The site on UPF0102 protein GYA13_01945, from Candidatus Kuenenbacteria, posed a mixed chemical problem. A binder had to pair with the backbone of an exposed strand while accommodating aromatic rings, basic side chains and a few acidic ones nearby. All structures here were predicted, and every binding outcome was computed from their interfaces rather than measured.

The target sequence: MNTRAKGKIGETIAEKYLKENNYNILAKNYYTRWGEIDIVARDETNEELVFVEVKMRQSKTCGYPEEAVDDYKLERMEEAAGIYLEKFGLEDKYRFDCLAIEREISRGKVEIKHYKNIGLV

The starting design, a 67-residue minibinder: MEFVSSDEEEAYEKIEKVVEILRSRGLDPDFLALLVKKDGNGNPVYTLKAYASDEEIREIIEEVLSQ

The predicted pose of the binder on its target:
Amino acid sequence: MNTRAKGKIGETIAEKYLKENNYNILAKNYYTRWGEIDIVARDETNEELVFVEVKMRQSKTCGYPEEAVDDYKLERMEEAAGIYLEKFGLEDKYRFDCLAIEREISRGKVEIKHYKNIGLV
Amino acid sequence: MEFVSSDEEEAYEKIEKVVEILRSRGLDPDFLALLVKKDGNGNPVYTLKAYASDEEIREIIEEVLSQ
């Protein structure tokens, strides 16, 4: 299974998780020349617009923190979000989240860690 | 420009194809996204939405969407 097929599986898992947790999916696979966002969703509990980075990891590959979205990636996500807000005339409160998905191949078991507000210091 | 489908796999494959072709030529769109909307019955409908000021990029996208 190639990298793009893995990305689609991760996005499908993330989308299901978000729907089950009161998010409404607005867009996926959002690309610009300045940055990209995996999922754009609305958090129905507080009305925030959420720009989501999806990370797919094997459970034993690396033990480093799931918040390894570096400053450069965050900057690119911020650029893409600004374009999205402008394109759709949105003035909503918004945030950046990361969904780290760990998949246990032998059992088909999936663990999801949802890191909210990854752009806050 | 838009491509609308109730088949998520079809819409996903088209957006991936667009990205593949553009990147192989060193090109990027101004905006390219798979929007998720709902029809009158609440069923998901997938809209590939694209914008580009560059005519070459628009022609590439249109060709993929017409397949």

In the starting model, the binder's second strand ran along target residues Leu26 to Tyr31, with its first helix and a connecting loop alongside. Every change below was made in the binder.

## Step 1: P29R+L34Q

Binder Pro29, in the loop, made a backbone hydrogen bond with target Arg33. Leu34, on the second strand, made one with target Lys28 and also rested against it. The predicted effect of P29R+L34Q on target engagement was a large reduction. No reliable bound arrangement emerged. A polar group on the pairing strand or an arginine near the target's own could have been responsible.

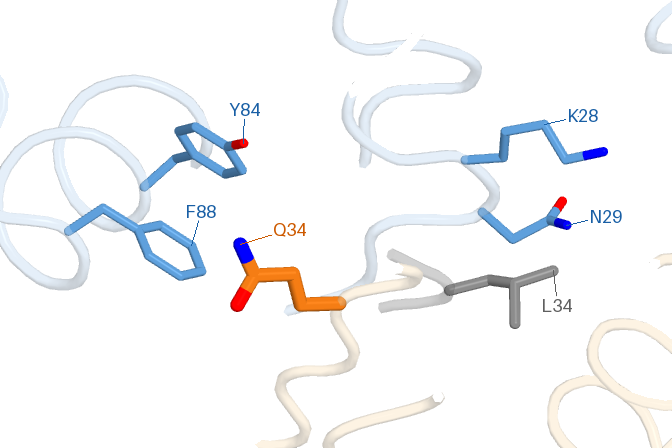
L34Q, overlaid on the earlier pose, near target Lys28, Asn29, Tyr84 and Phe88, with the old side chain gray, the new one orange and target residues blue. Here and below, any dashes link polar atoms that lie close in one sampled model; the text counts only contacts that most of the models share.

## Step 2: A33T+L34E

Binder Ala33 lay against target Tyr30, next to Leu34 and its contact with target Lys28. For binding, A33T+L34E was predicted to be strongly detrimental. The complex could not be modelled with confidence. Glutamate might have seemed a natural partner for the lysine, but it probably gave up useful nonpolar contact, and threonine may have crowded the tyrosine.

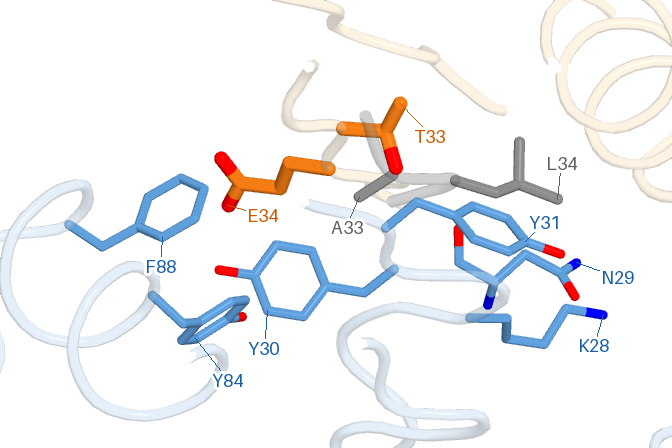
A33T+L34E, overlaid on the earlier pose, near target Lys28, Asn29, Tyr30 and Tyr31.

## Step 3: Y51E

Binder Tyr51, on the third strand, only grazed target Lys87. With Y51E, the complex was predicted to form more readily. Glu51 made a salt bridge with Lys87, and binder Ile15 picked up contact with target Asn29. Trading a marginal ring contact for a complementary charge likely explained the gain. This became the best design so far.

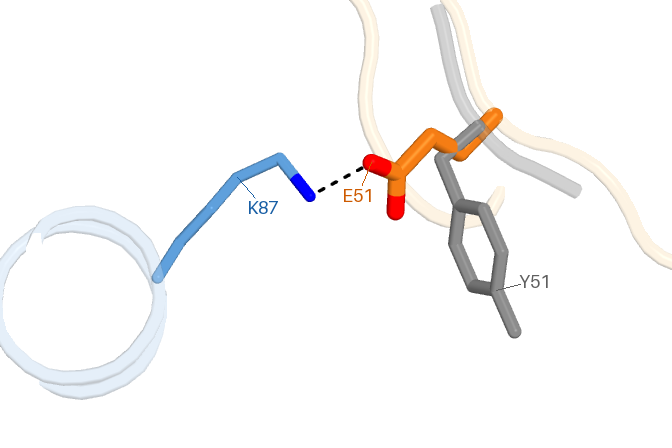
Y51E beside target Lys87.

## Step 4: L35H

Binder Leu35, on the second strand, sat against target Phe88. Next to the best design so far, the L35H variant was predicted to bind far worse. It had no dependable placement on the target. Histidine's polar ring was probably a poor substitute for leucine against a phenyl group.

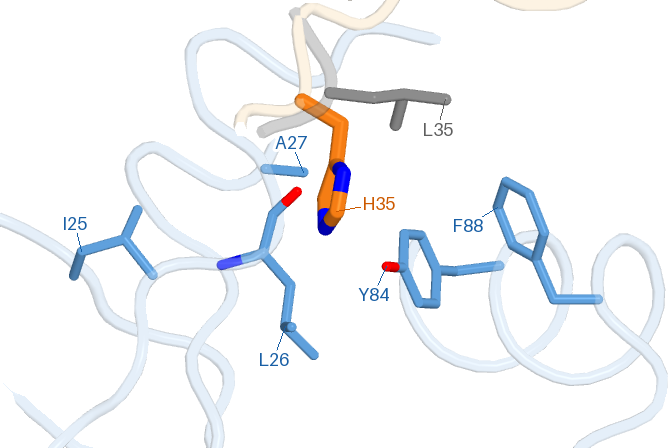
L35H, overlaid on the earlier pose, near target Leu26, Ala27, Tyr84 and Phe88.

## Step 5: F31Q

Binder Phe31, early in the second strand, touched target Tyr30, Lys87 and Phe88. Modelled binding was greatly diminished by F31Q. The prediction settled on no convincing complex, presumably because a flexible amide could not replace a broad hydrophobic face among aromatic rings.

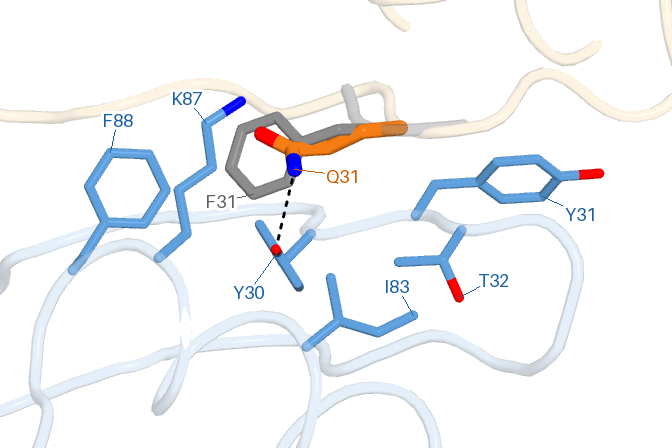
F31Q near target Tyr30, Lys87 and Phe88.

## Step 6: R23Y+L34H

Binder Arg23, on the first helix, formed a salt bridge with target Glu36 and leaned on target Tyr31, while Leu34 still met target Lys28. The outcome of R23Y+L34H was a large predicted loss of binding. The binder's position became uncertain. Losing the charge pair could have contributed, as could another polar residue at position 34.

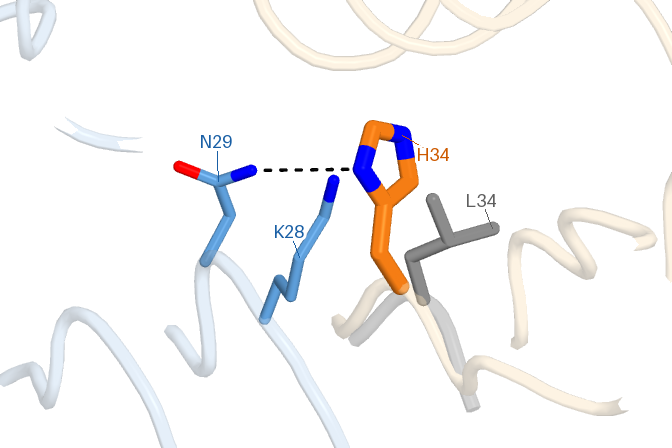
L34H near target Lys28 and Asn29.

## Step 7: L34I

Binder Leu34 offered target Lys28 both a backbone hydrogen bond and nonpolar contact. With L34I, predicted engagement improved. Ile34 kept both interactions, while binder Glu8 came to rest against Lys28 and binder Tyr12 hydrogen-bonded to the backbone of target Arg4. Isoleucine is hydrophobic and, being beta-branched, favors strands, so it may have steadied the pairing. L34I was carried forward with Y51E.

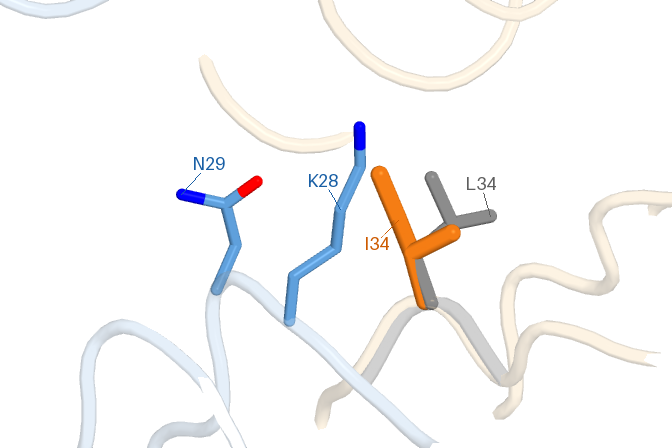
L34I beside target Lys28 and Asn29.

## Step 8: F31I

Binder Phe31 still lay among target Tyr30, Lys87 and Phe88. F31I was predicted to be highly detrimental to binding. Ile31 reached Tyr30 and Lys87 but missed Phe88, and the helix contacts gained in steps 3 and 7 disappeared. Taken with F31Q, this suggested that hydrophobicity alone was insufficient and that the ring's size and shape mattered.

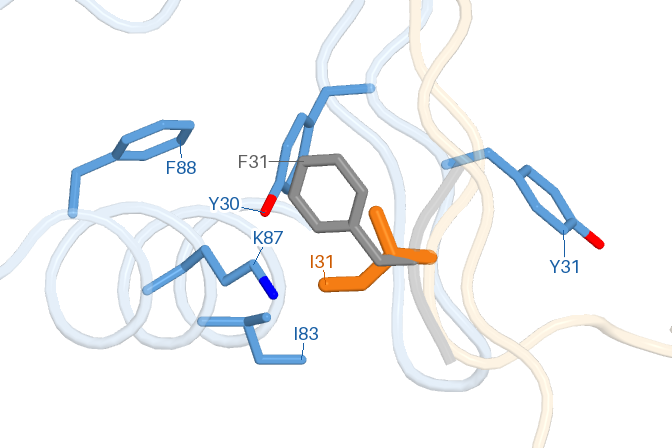
F31I near target Tyr30, Lys87 and Phe88.

## Step 9: I15D+E20D

On the binder's first helix, Ile15 contacted target Asn29, and Glu20 just brushed target Arg4. With I15D+E20D, the complex was expected to form much less readily. No trustworthy docking resulted. A charge in place of Ile15 seemed the likelier cause, although aspartate at either position could have weakened the helix.

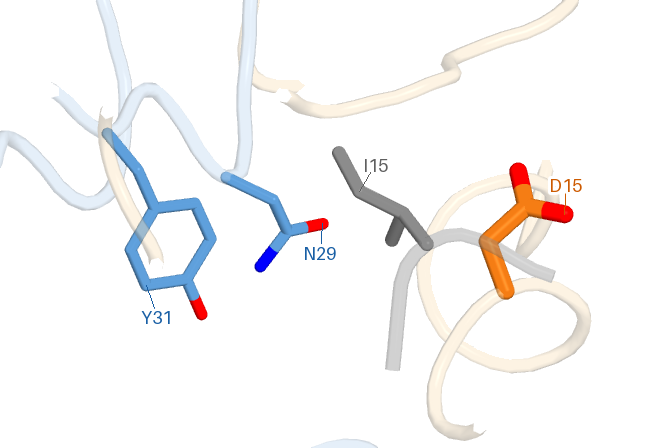
I15D, overlaid on the earlier pose, near target Asn29 and Tyr31.

## Step 10: E8S+V19M

Binder Glu8, on the first helix, lay against target Lys28 and formed a salt bridge with it, but also sat close to the like charge of target Glu15. Binder Val19 touched target Tyr31. The E8S+V19M variant was predicted to bind better than the best design so far.

Ser8 hydrogen-bonded to Lys28, Met19 stayed against Tyr31, and binder Tyr12 gained contact with target Asn29. Serine may have relieved repulsion while keeping a polar link, and methionine may have fitted the ring more closely. Their contributions could not be separated, and both were kept.

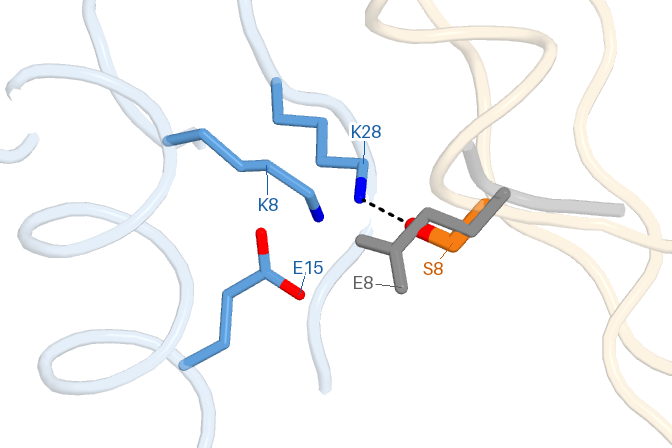
E8S near target Lys8, Glu15 and Lys28.

## Step 11: E20K+D30E

Binder Glu20 now formed a salt bridge with target Arg4, whereas Asp30, on the second strand, hardly reached target Tyr31 and Thr32. Modelled binding was essentially unaffected by E20K+D30E. Lys20 had no persistent partner, and Glu30 remained peripheral. The Arg4 bridge therefore appeared dispensable, perhaps because exposed charge pairs compete with water. Neither change was retained.

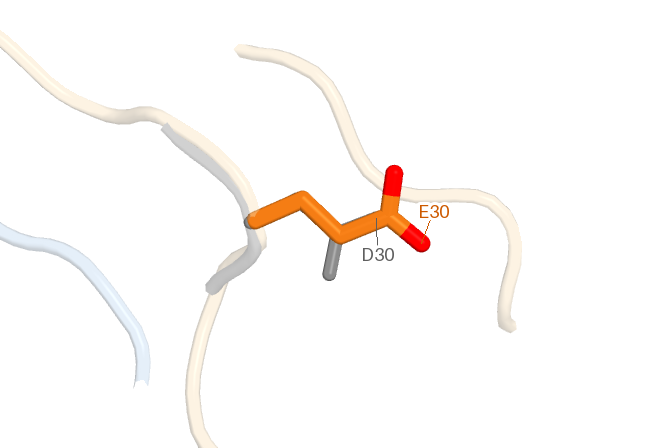
D30E, with no target residue close enough to be drawn.

## Step 12: I15D

Binder Ile15 by this point rested on both target Asn29 and Tyr31. The outcome of I15D alone was a large loss of predicted binding. Again there was no credible bound model, so this change could have sufficed to explain step 9. Burying a carboxylate here would probably cost hydration without supplying a compensating charge.

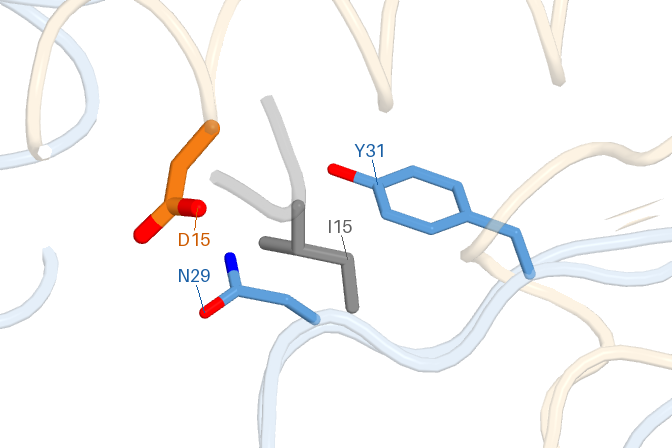
I15D, overlaid on the earlier pose, beside target Asn29 and Tyr31.

## Step 13: V36Q+Y46N

Binder Val36, on the second strand, touched target Ile25 and Leu26 and made a backbone hydrogen bond with the latter. Tyr46, on the third strand, lay against target Lys28. Under V36Q+Y46N, computed engagement fell sharply.

Gln36 kept the backbone bond but lost the packing, and Asn46 scarcely reached Lys28. The hydrogen bonds from binder Ser8 to Lys28 and from binder Tyr12 to target Arg4 also vanished. Strand pairing apparently needed nonpolar support, though neither change could be singled out.

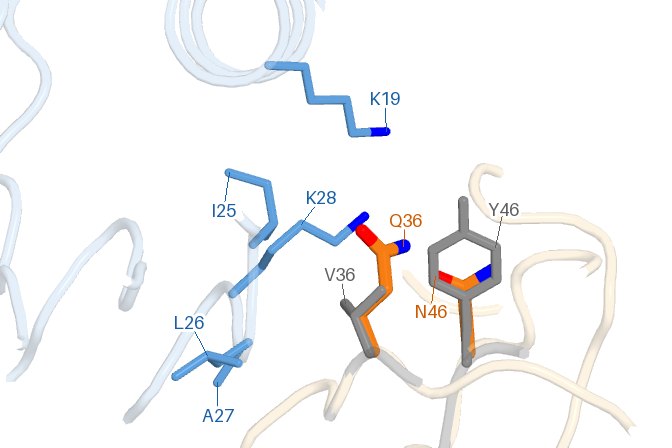
V36Q+Y46N near target Ile25, Leu26 and Lys28.

## Step 14: E13D+I15V

On the first helix, binder Glu13 had no lasting target contact, while Ile15 met target Asn29 and Tyr31. For binding, E13D+I15V was predicted to be neutral. Asp13 remained unengaged, and Val15 kept only the Tyr31 contact. Set against I15D, this suggested that nonpolar character mattered more here than exact size. The best design so far stood.

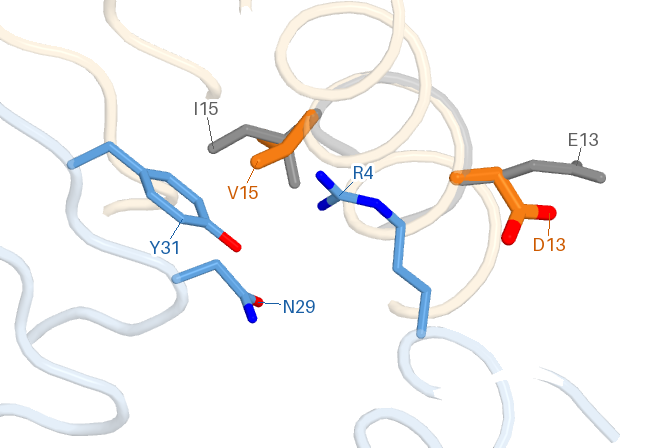
E13D+I15V with target Arg4, Asn29 and Tyr31.

## Step 15: P29I

Binder Pro29 lay against target Tyr31 and held its backbone hydrogen bond to target Arg33. With P29I, the complex was predicted to form about as readily. Ile29 preserved both interactions and added target Thr32, and binder Tyr12 reached target Glu11. The contacts did not explain why these additions brought no gain, but proline itself seemed unnecessary. The change was not adopted.

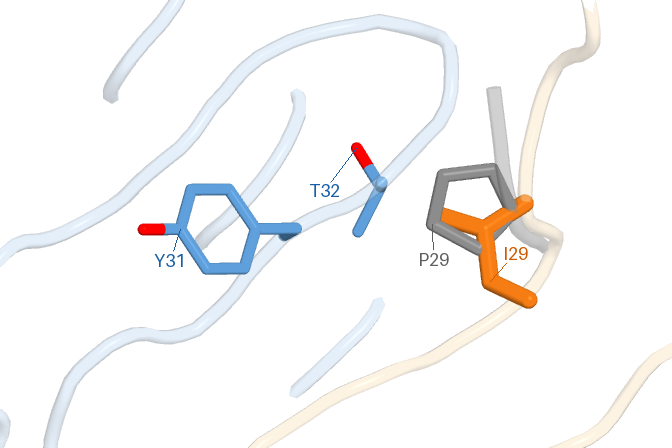
P29I beside target Tyr31 and Thr32.

## Step 16: D28E

Binder Asp28, in the loop, rested against target Arg33. The D28E variant was predicted to bind about as well as the best design so far. Glu28 made the same contact, suggesting that the loop could accommodate either length of acid. Aspartate was retained.

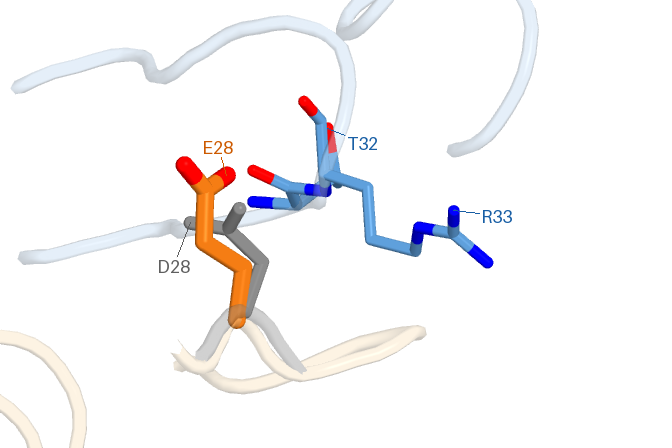
D28E beside target Thr32 and Arg33.

## What this target wants

The best design overall came from step 10 and carried E8S+V19M+L34I+Y51E. Its interface was modelled with confidence, and its predicted binding was far better than that of the start.

The final sequence: MEFVSSDSEEAYEKIEKVMEILRSRGLDPDFLAILVKKDGNGNPVYTLKAEASDEEIREIIEEVLSQ

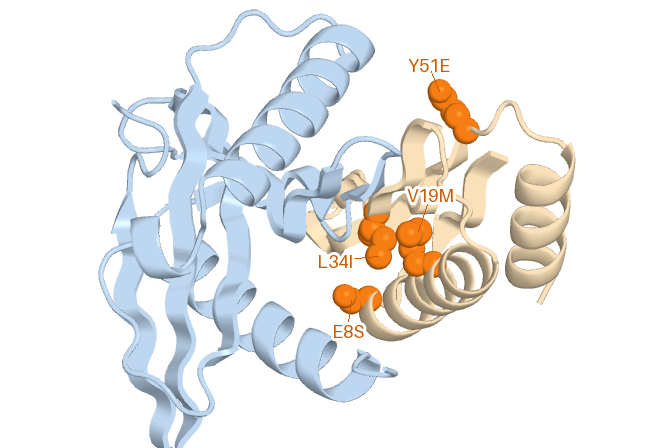
The whole final complex, with the target pale blue, the binder pale orange and side chains that differ from the start as orange spheres.

The predictions favored a paired strand supported by nonpolar side chains. Binder Leu32, Ile34 and Val36 made backbone hydrogen bonds with target Tyr31, Lys28 and Leu26, respectively. Binder position 31 did best with phenylalanine among target Tyr30, Lys87 and Phe88, position 35 with leucine against Phe88, and position 34 with isoleucine. Binder Ala33, Val36 and Tyr46 also looked worth keeping, although they were changed only in pairs.

On the binder's helix, the models favored a nonpolar residue at position 15 and, as a pair, serine at 8 near target Lys28 with methionine at 19 against target Tyr31. Among the charges, binder Glu51 opposite target Lys87 was predicted to help. Binder Arg23 kept its bridge to target Glu36 but was never tested alone. Binder positions 13, 20, 28, 29 and 30 each tolerated a substitution.

The predictions argued against polar replacements for the strand's hydrophobic residues, loss of the ring at binder position 31, and aspartate at binder position 15.